Mutating a nanobody against a Ferrimonas DUF1488 protein

The target was a DUF1488 domain-containing protein from Ferrimonas, possibly just one domain of it.

Target sequence: MNQQILFNDLLDIKWQQGTVAFSAQWGGSSVLCLIGIDQLAKRSGQTIGNAEQAGVVFEQLRFELEEEAEILIEDEAFDAQGRIWLGHPAC

Starting nanobody: QVQLQESGGGLVQAGGSLRLSCAASGRTSRINTMGWFRQAPGKEREFVAAVVWSSGTTYYADSVKGRFTISRDNAKNTVFLQMNSLKPEDTAVYYCAGKLVSSDNLSPGWFLYWGKGTQVTVSS

All structures and binding effects here were computed, and none was measured. Residues are numbered sequentially along each chain, without an antibody numbering scheme.

The starting nanobody sat mainly against an acidic, helical face. In its CDR1, Arg27 hydrogen-bonded to the backbone of target Asp75, while Arg30 lay against target Ile71 and formed salt bridges with Glu74 and Asp75. In CDR3, Leu100 covered target Ile71 and Leu72, Val101 touched target Glu67 and Glu68, and Leu112 also met Glu68. The nanobody's Ser102 and Ser103 hydrogen-bonded to target Glu67 and Glu64, respectively. Its Gly109 and Trp110 both hydrogen-bonded to target Arg43, and the tryptophan ring spread across Arg43, Leu61, Glu64 and Leu65.

Each variant was built on the running best and compared with it. Mutated residues always belong to the nanobody, and the partners they contact to the target.

1. Val101Lys/Tyr113Met was a much poorer predicted binder. Val101 had nestled against target Glu67 and Glu68, whereas Tyr113 only grazed Leu72. Lysine might seem suited to acidic neighbors, but the variant could not be placed reliably, so its contacts offered no explanation.

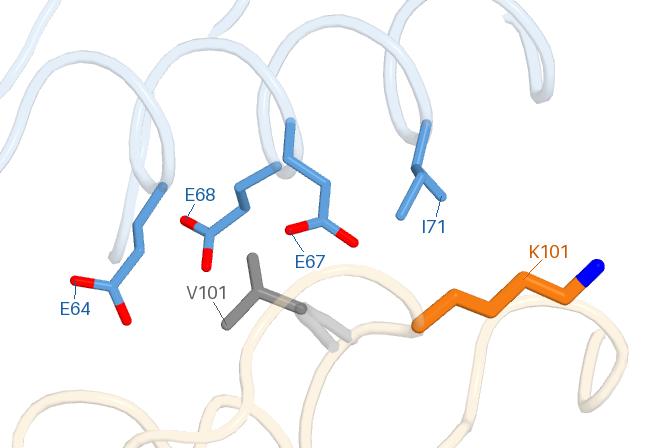
Val101Lys laid onto the earlier pose near target Glu64, Glu67, Glu68 and Ile71, with the old side chain gray, the new one orange and target residues blue. The close-ups each come from a single predicted structure, whose polar contacts are dashed; some don't hold up in repeat predictions, and the text doesn't count them.

2. Arg27Ser/Leu112Tyr was favored by the calculation and became the running best. Ser27 gave up the bond to target Asp75. Tyr112 traded contact with Glu68 for Leu72 and the Leu86–Pro89 stretch, hydrogen-bonding to the His88 backbone, and the nanobody's Tyr113 gained contact with Pro89. Reaching this loop plausibly helped, although neither mutation was tested alone.

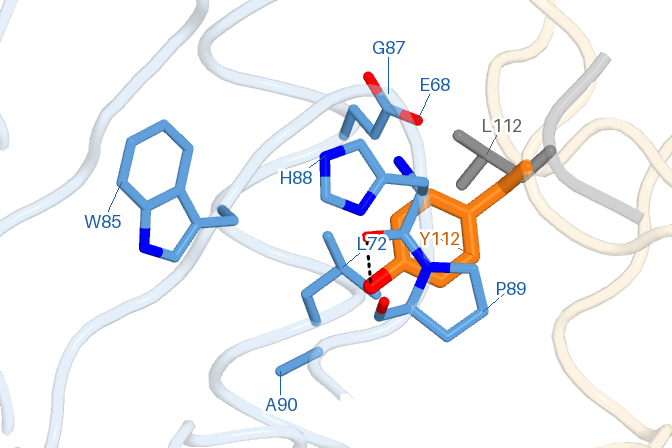
Leu112Tyr with target Glu68, Leu72, Gly87, His88 and Pro89.

3. For Val101Leu/Trp110Val, the predicted effect was strongly negative. No dependable pose emerged. Valine is too small to span target Arg43, Leu61, Glu64 and Leu65 as tryptophan had, though the longer leucine beside Glu67 and Glu68 may also have mattered.

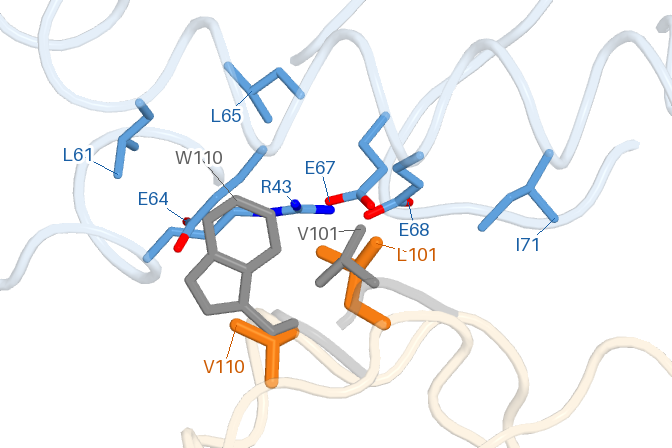
Trp110Val and Val101Leu with target Arg43, Leu61, Leu65, Glu67 and Glu68.

4. Arg30Met/Trp110Asp was predicted to destabilize the complex greatly. Its placement was uncertain, but methionine cannot keep the salt bridge to target Glu74, and aspartate would bring negative charge to a partly hydrophobic patch beside Glu64.

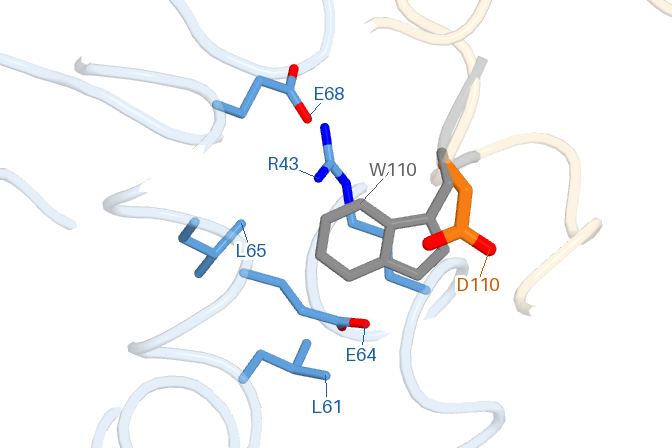
Trp110Asp with target Arg43, Leu61, Glu64 and Leu65.

5. The calculation heavily disfavored Gly109Asn/Phe111Ser. Gly109 had used its backbone to bond with target Gln39 and Arg43, while Phe111 only brushed Gly87. With no trustworthy pose the cause stayed unclear, though the phenylalanine may have supported CDR3's own shape.

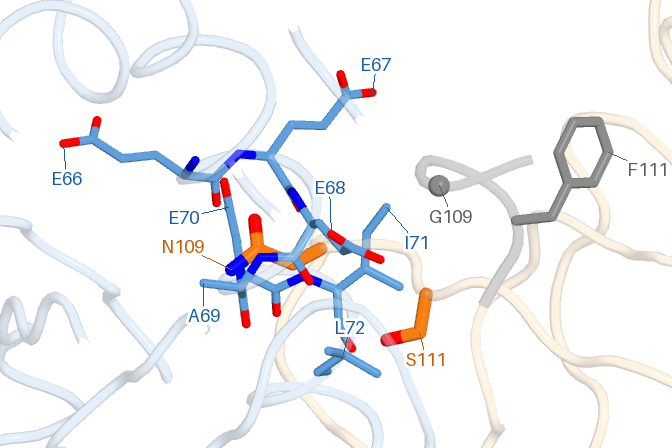
Gly109Asn and Phe111Ser laid onto the earlier pose, with target Glu66 through Leu72.

6. Gly109Thr/Trp110Met gave a far poorer predicted binder. Thr109 preserved the backbone bonds to target Gln39 and Arg43 and added contact with Lys42. Met110, however, touched only Arg43, losing the hydrogen bond and the coverage of Leu61, Glu64 and Leu65. Losing the broad indole ring was the likelier cause.

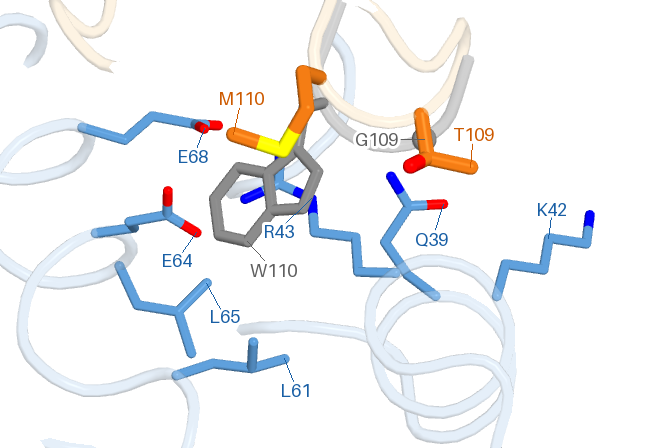
Trp110Met and Gly109Thr with target Gln39, Lys42, Arg43, Leu61 and Leu65.

7. Arg30Pro/Ser102Phe/Tyr112Gly had a large negative predicted effect. The binding mode was unresolved. These mutations removed the charge that paired with target Glu74, the hydroxyl that bonded to Glu67 and the side chain that reached the His88 loop, and any of those losses could have contributed.

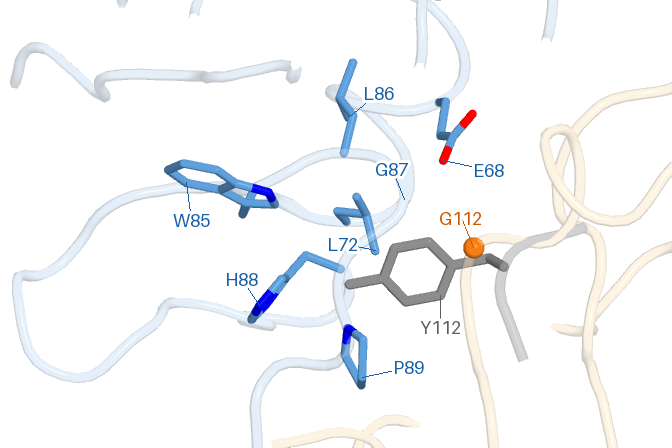
Tyr112Gly with target Leu72 and Trp85 through Pro89.

8. Leu100Gln/Trp110Phe/Tyr112Arg was strongly disfavored by the calculation. The nanobody shifted, with Gln100 keeping target Ile71 but losing Leu72, Phe110 missing Leu61 and the Arg43 hydrogen bond, and Arg112 touching only Leu72. Its Arg30 and Tyr113 also left Ile71 and Pro89, respectively, suggesting a broad loss of nonpolar packing.

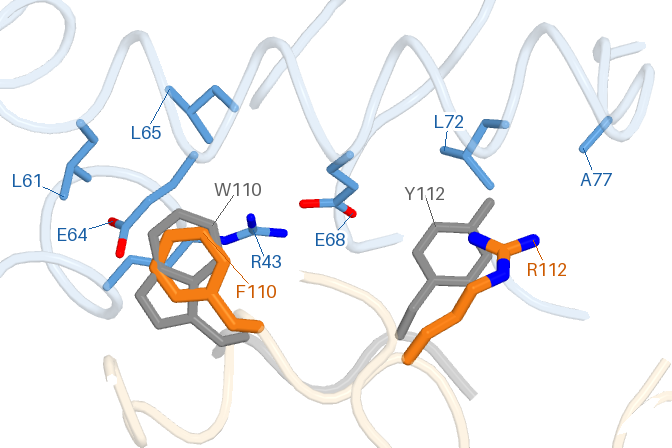
Tyr112Arg and Trp110Phe with target Arg43, Leu61, Leu65 and Leu72.

9. Ser102Phe/Tyr112Phe was predicted to destabilize the complex severely. No reliable arrangement was found. Each mutation removed a hydroxyl, from residues that had hydrogen-bonded to target Glu67 and His88. Putting a bulky ring against Glu67 was the more drastic change, but its share could not be separated.

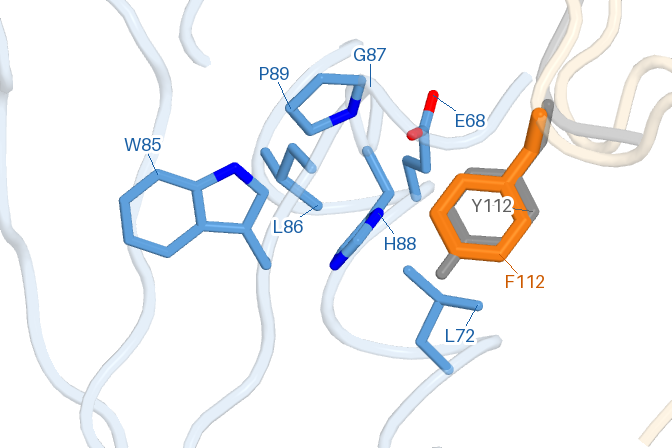
Tyr112Phe with target Leu72 and Trp85 through Pro89.

10. With Tyr112Leu/Tyr113Glu, the predicted effect was sharply negative, and the pose was doubtful. Leucine had occupied position 112 in the starting design, so suspicion fell more on Glu113, which replaced a ring resting on target Pro89 with a negative charge near an acidic surface.

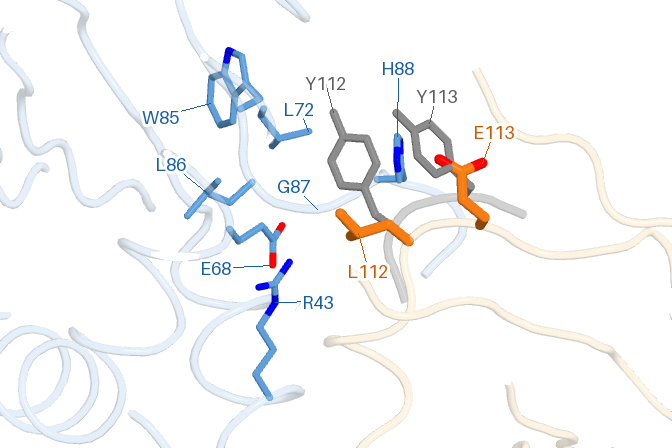
Tyr112Leu and Tyr113Glu with target Glu68, Leu72, Gly87 and His88.

11. Val101Lys/Tyr112Ile was a much poorer predicted binder. As with the earlier Lys101 variant, the nanobody could not be positioned with confidence. A long side chain may fit badly against target Glu67 and Glu68 despite its complementary charge, although isoleucine could also have disturbed packing on the His88 loop.

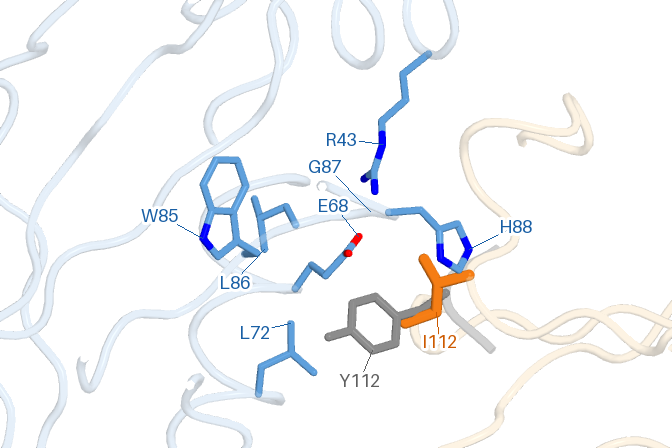
Tyr112Ile with target Glu68, Leu72, Gly87 and His88.

12. Arg30Leu/Tyr112Gln was predicted to be strongly destabilizing. Leu30 touched target Ile71 and Asp75 but could not pair with Glu74. Gln112 bonded to the Gly87 backbone without the tyrosine's packing, and the nanobody's Tyr113 left Pro89. A new hydrogen bond from Ser27 to Asp75 apparently did not compensate.

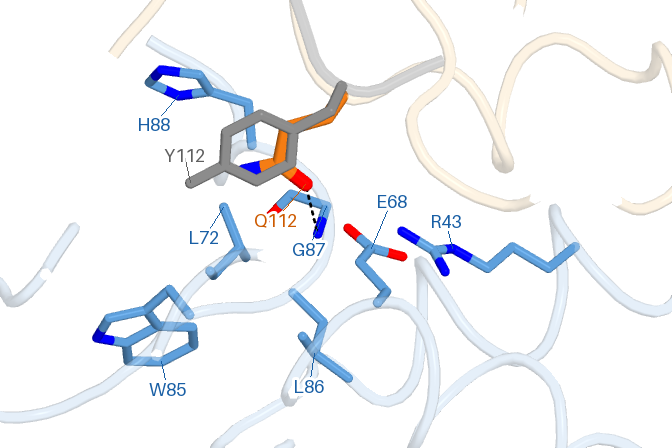
Tyr112Gln with target Leu72, Leu86, Gly87 and His88.

13. Asn105Arg/Gly109Thr was a better predicted binder and took over as the running best. Asn105 had hardly reached target Arg43, whereas Arg105 lay along Glu64 and formed a salt bridge with it. Thr109 hydrogen-bonded to Gln39 and Arg43 and rested against Lys42 and Arg43. Either could have helped, and the result supported blaming Met110 in variant 6.

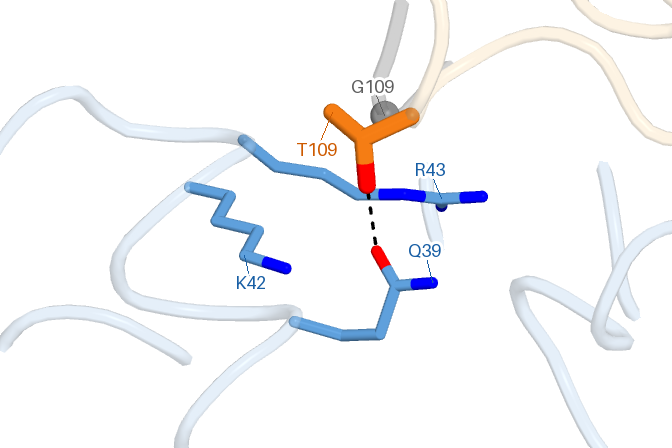
Gly109Thr with target Gln39, Lys42 and Arg43.

14. Arg30Val/Arg105His/Trp110Gln was heavily disfavored by the calculation. The salt bridges to target Glu74 and Glu64 vanished, Gln110 only skimmed the tryptophan's patch, and the nanobody's Ser102 and Ser103 lost their hydrogen bonds. New contacts from its Gln1 to target Asp75 and Ala77 seemed a poor exchange.

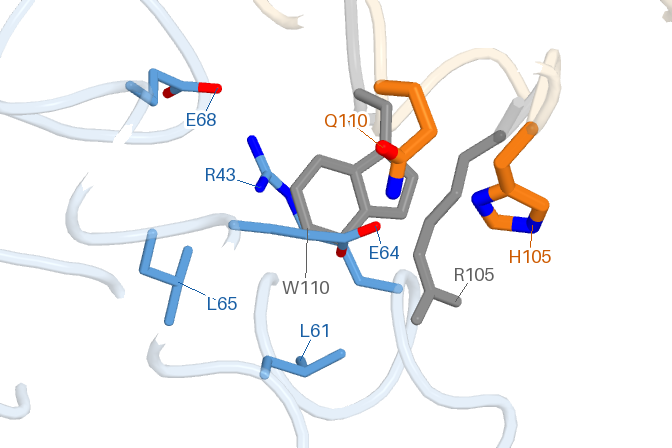
Trp110Gln and Arg105His with target Arg43, Leu61, Glu64 and Leu65.

15. The predicted effect of Arg105His/Trp110Tyr was markedly negative. Both new residues hydrogen-bonded to target Glu64, but the salt bridge was gone, and Tyr110 neither reached Leu61 and Leu65 nor bonded to the Arg43 backbone. Extra polar contacts appeared not to replace charge pairing and hydrophobic coverage.

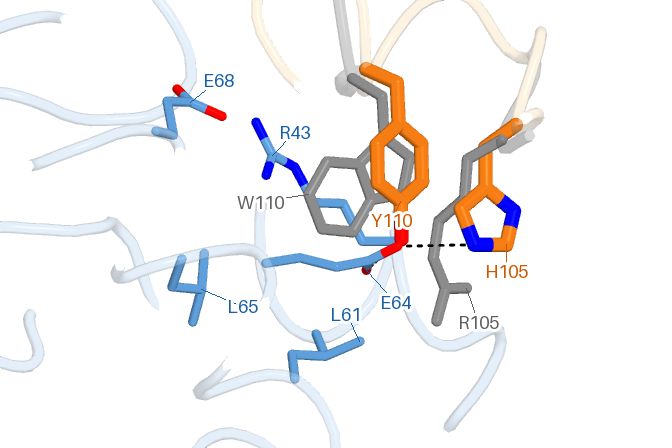
Trp110Tyr and Arg105His with target Arg43, Leu61, Glu64 and Leu65.

16. Leu100Ala/Arg105Asn was predicted to destabilize the complex substantially. Ala100 kept target Ile71 but fell short of Leu72, and Asn105 made no lasting contact. The nanobody's Ser103 and Thr109 also lost hydrogen bonds to Glu64 and Gln39. These losses presumably outweighed new contacts from its Tyr113 and Trp114.

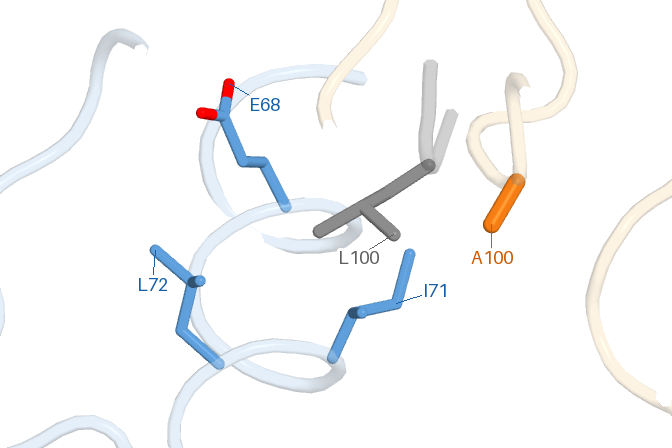
Leu100Ala with target Glu68, Ile71 and Leu72.

17. Thr109Gly/Trp110Val was a poorer predicted binder. Gly109 retained only its backbone bond to target Arg43, and Val110 touched Arg43 alone. The nanobody's Arg105 and Ser107 picked up contacts with that same arginine, perhaps softening the loss, but Leu61 and Leu65 were left without the tryptophan's cover.

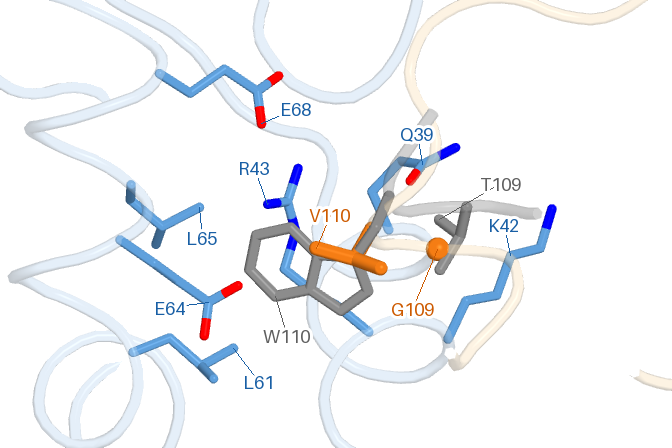
Trp110Val and Thr109Gly with target Gln39, Lys42, Arg43, Leu61 and Leu65.

18. Ser103Asn/Thr109Ser/Tyr112Leu was predicted to stabilize the complex and became the running best. Asn103 still bonded to target Glu64, and Ser109 kept Lys42 and Arg43 while releasing Gln39. Tyr112 had by now been resting only on Leu72 and His88, whereas Leu112 also reached Gly87 and Pro89. The nanobody's Val101 gained contact with Glu64, and Arg105 packed less against it but kept the salt bridge. A snugger fit on the loop may have helped, though no mutation was isolated.

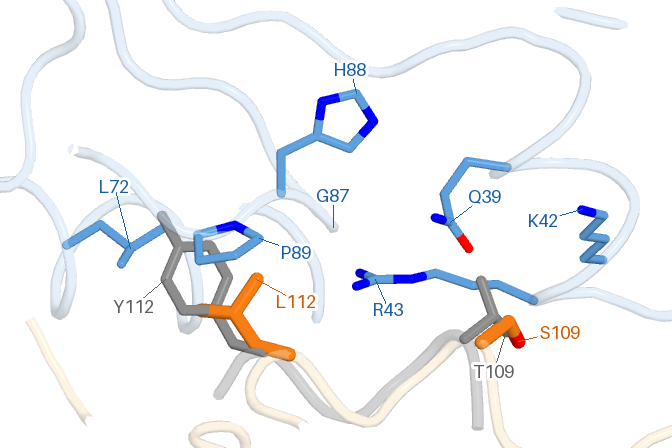
Tyr112Leu and Thr109Ser with target Lys42, Arg43, Leu72, Gly87, His88 and Pro89.

Variant 18 was the best overall, a far better predicted binder than the start, with a confidently modelled interface. It carried Arg27Ser, Ser103Asn, Asn105Arg and Gly109Ser, while position 112 had returned to leucine.

Final nanobody: QVQLQESGGGLVQAGGSLRLSCAASGSTSRINTMGWFRQAPGKEREFVAAVVWSSGTTYYADSVKGRFTISRDNAKNTVFLQMNSLKPEDTAVYYCAGKLVSNDRLSPSWFLYWGKGTQVTVSS

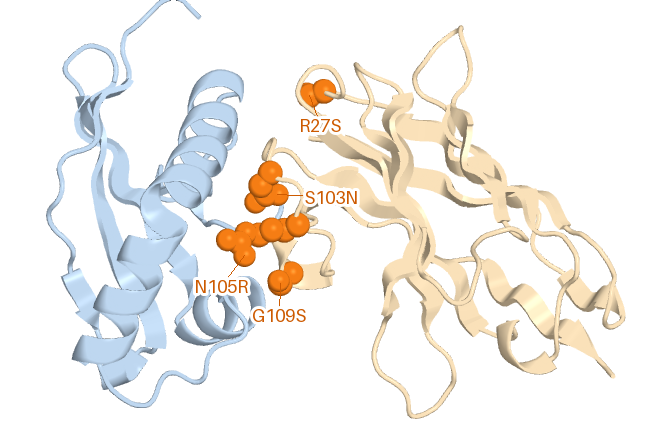
The final complex, with the target pale blue, the nanobody pale orange and side chains that differ from the start as orange spheres.

The predictions favor a binder that covers this target's hydrophobic patches and pairs with the glutamates beside them, though mutations always came in combination, so each preference is an inference. On the nanobody, they favor tryptophan at 110 over target Leu61 and Leu65, leucine at 100 over Ile71 and Leu72, and compact valine at 101. Arginines at 30 and 105 supply salt bridges to target Glu74 and Glu64, while serine at 102 and asparagine or serine at 103 hydrogen-bond to Glu67 and Glu64. Serine or threonine suits 109, beside target Lys42 and Arg43. Leucine or tyrosine at 112, with tyrosine at 113, can engage the target's Gly87–Pro89 loop.

The predictions disfavor replacing Trp110, even with another aromatic residue, as well as removing the charge of Arg30 or Arg105, lengthening Val101, putting a bulky ring at 102, or bringing acidic side chains to this already acidic face.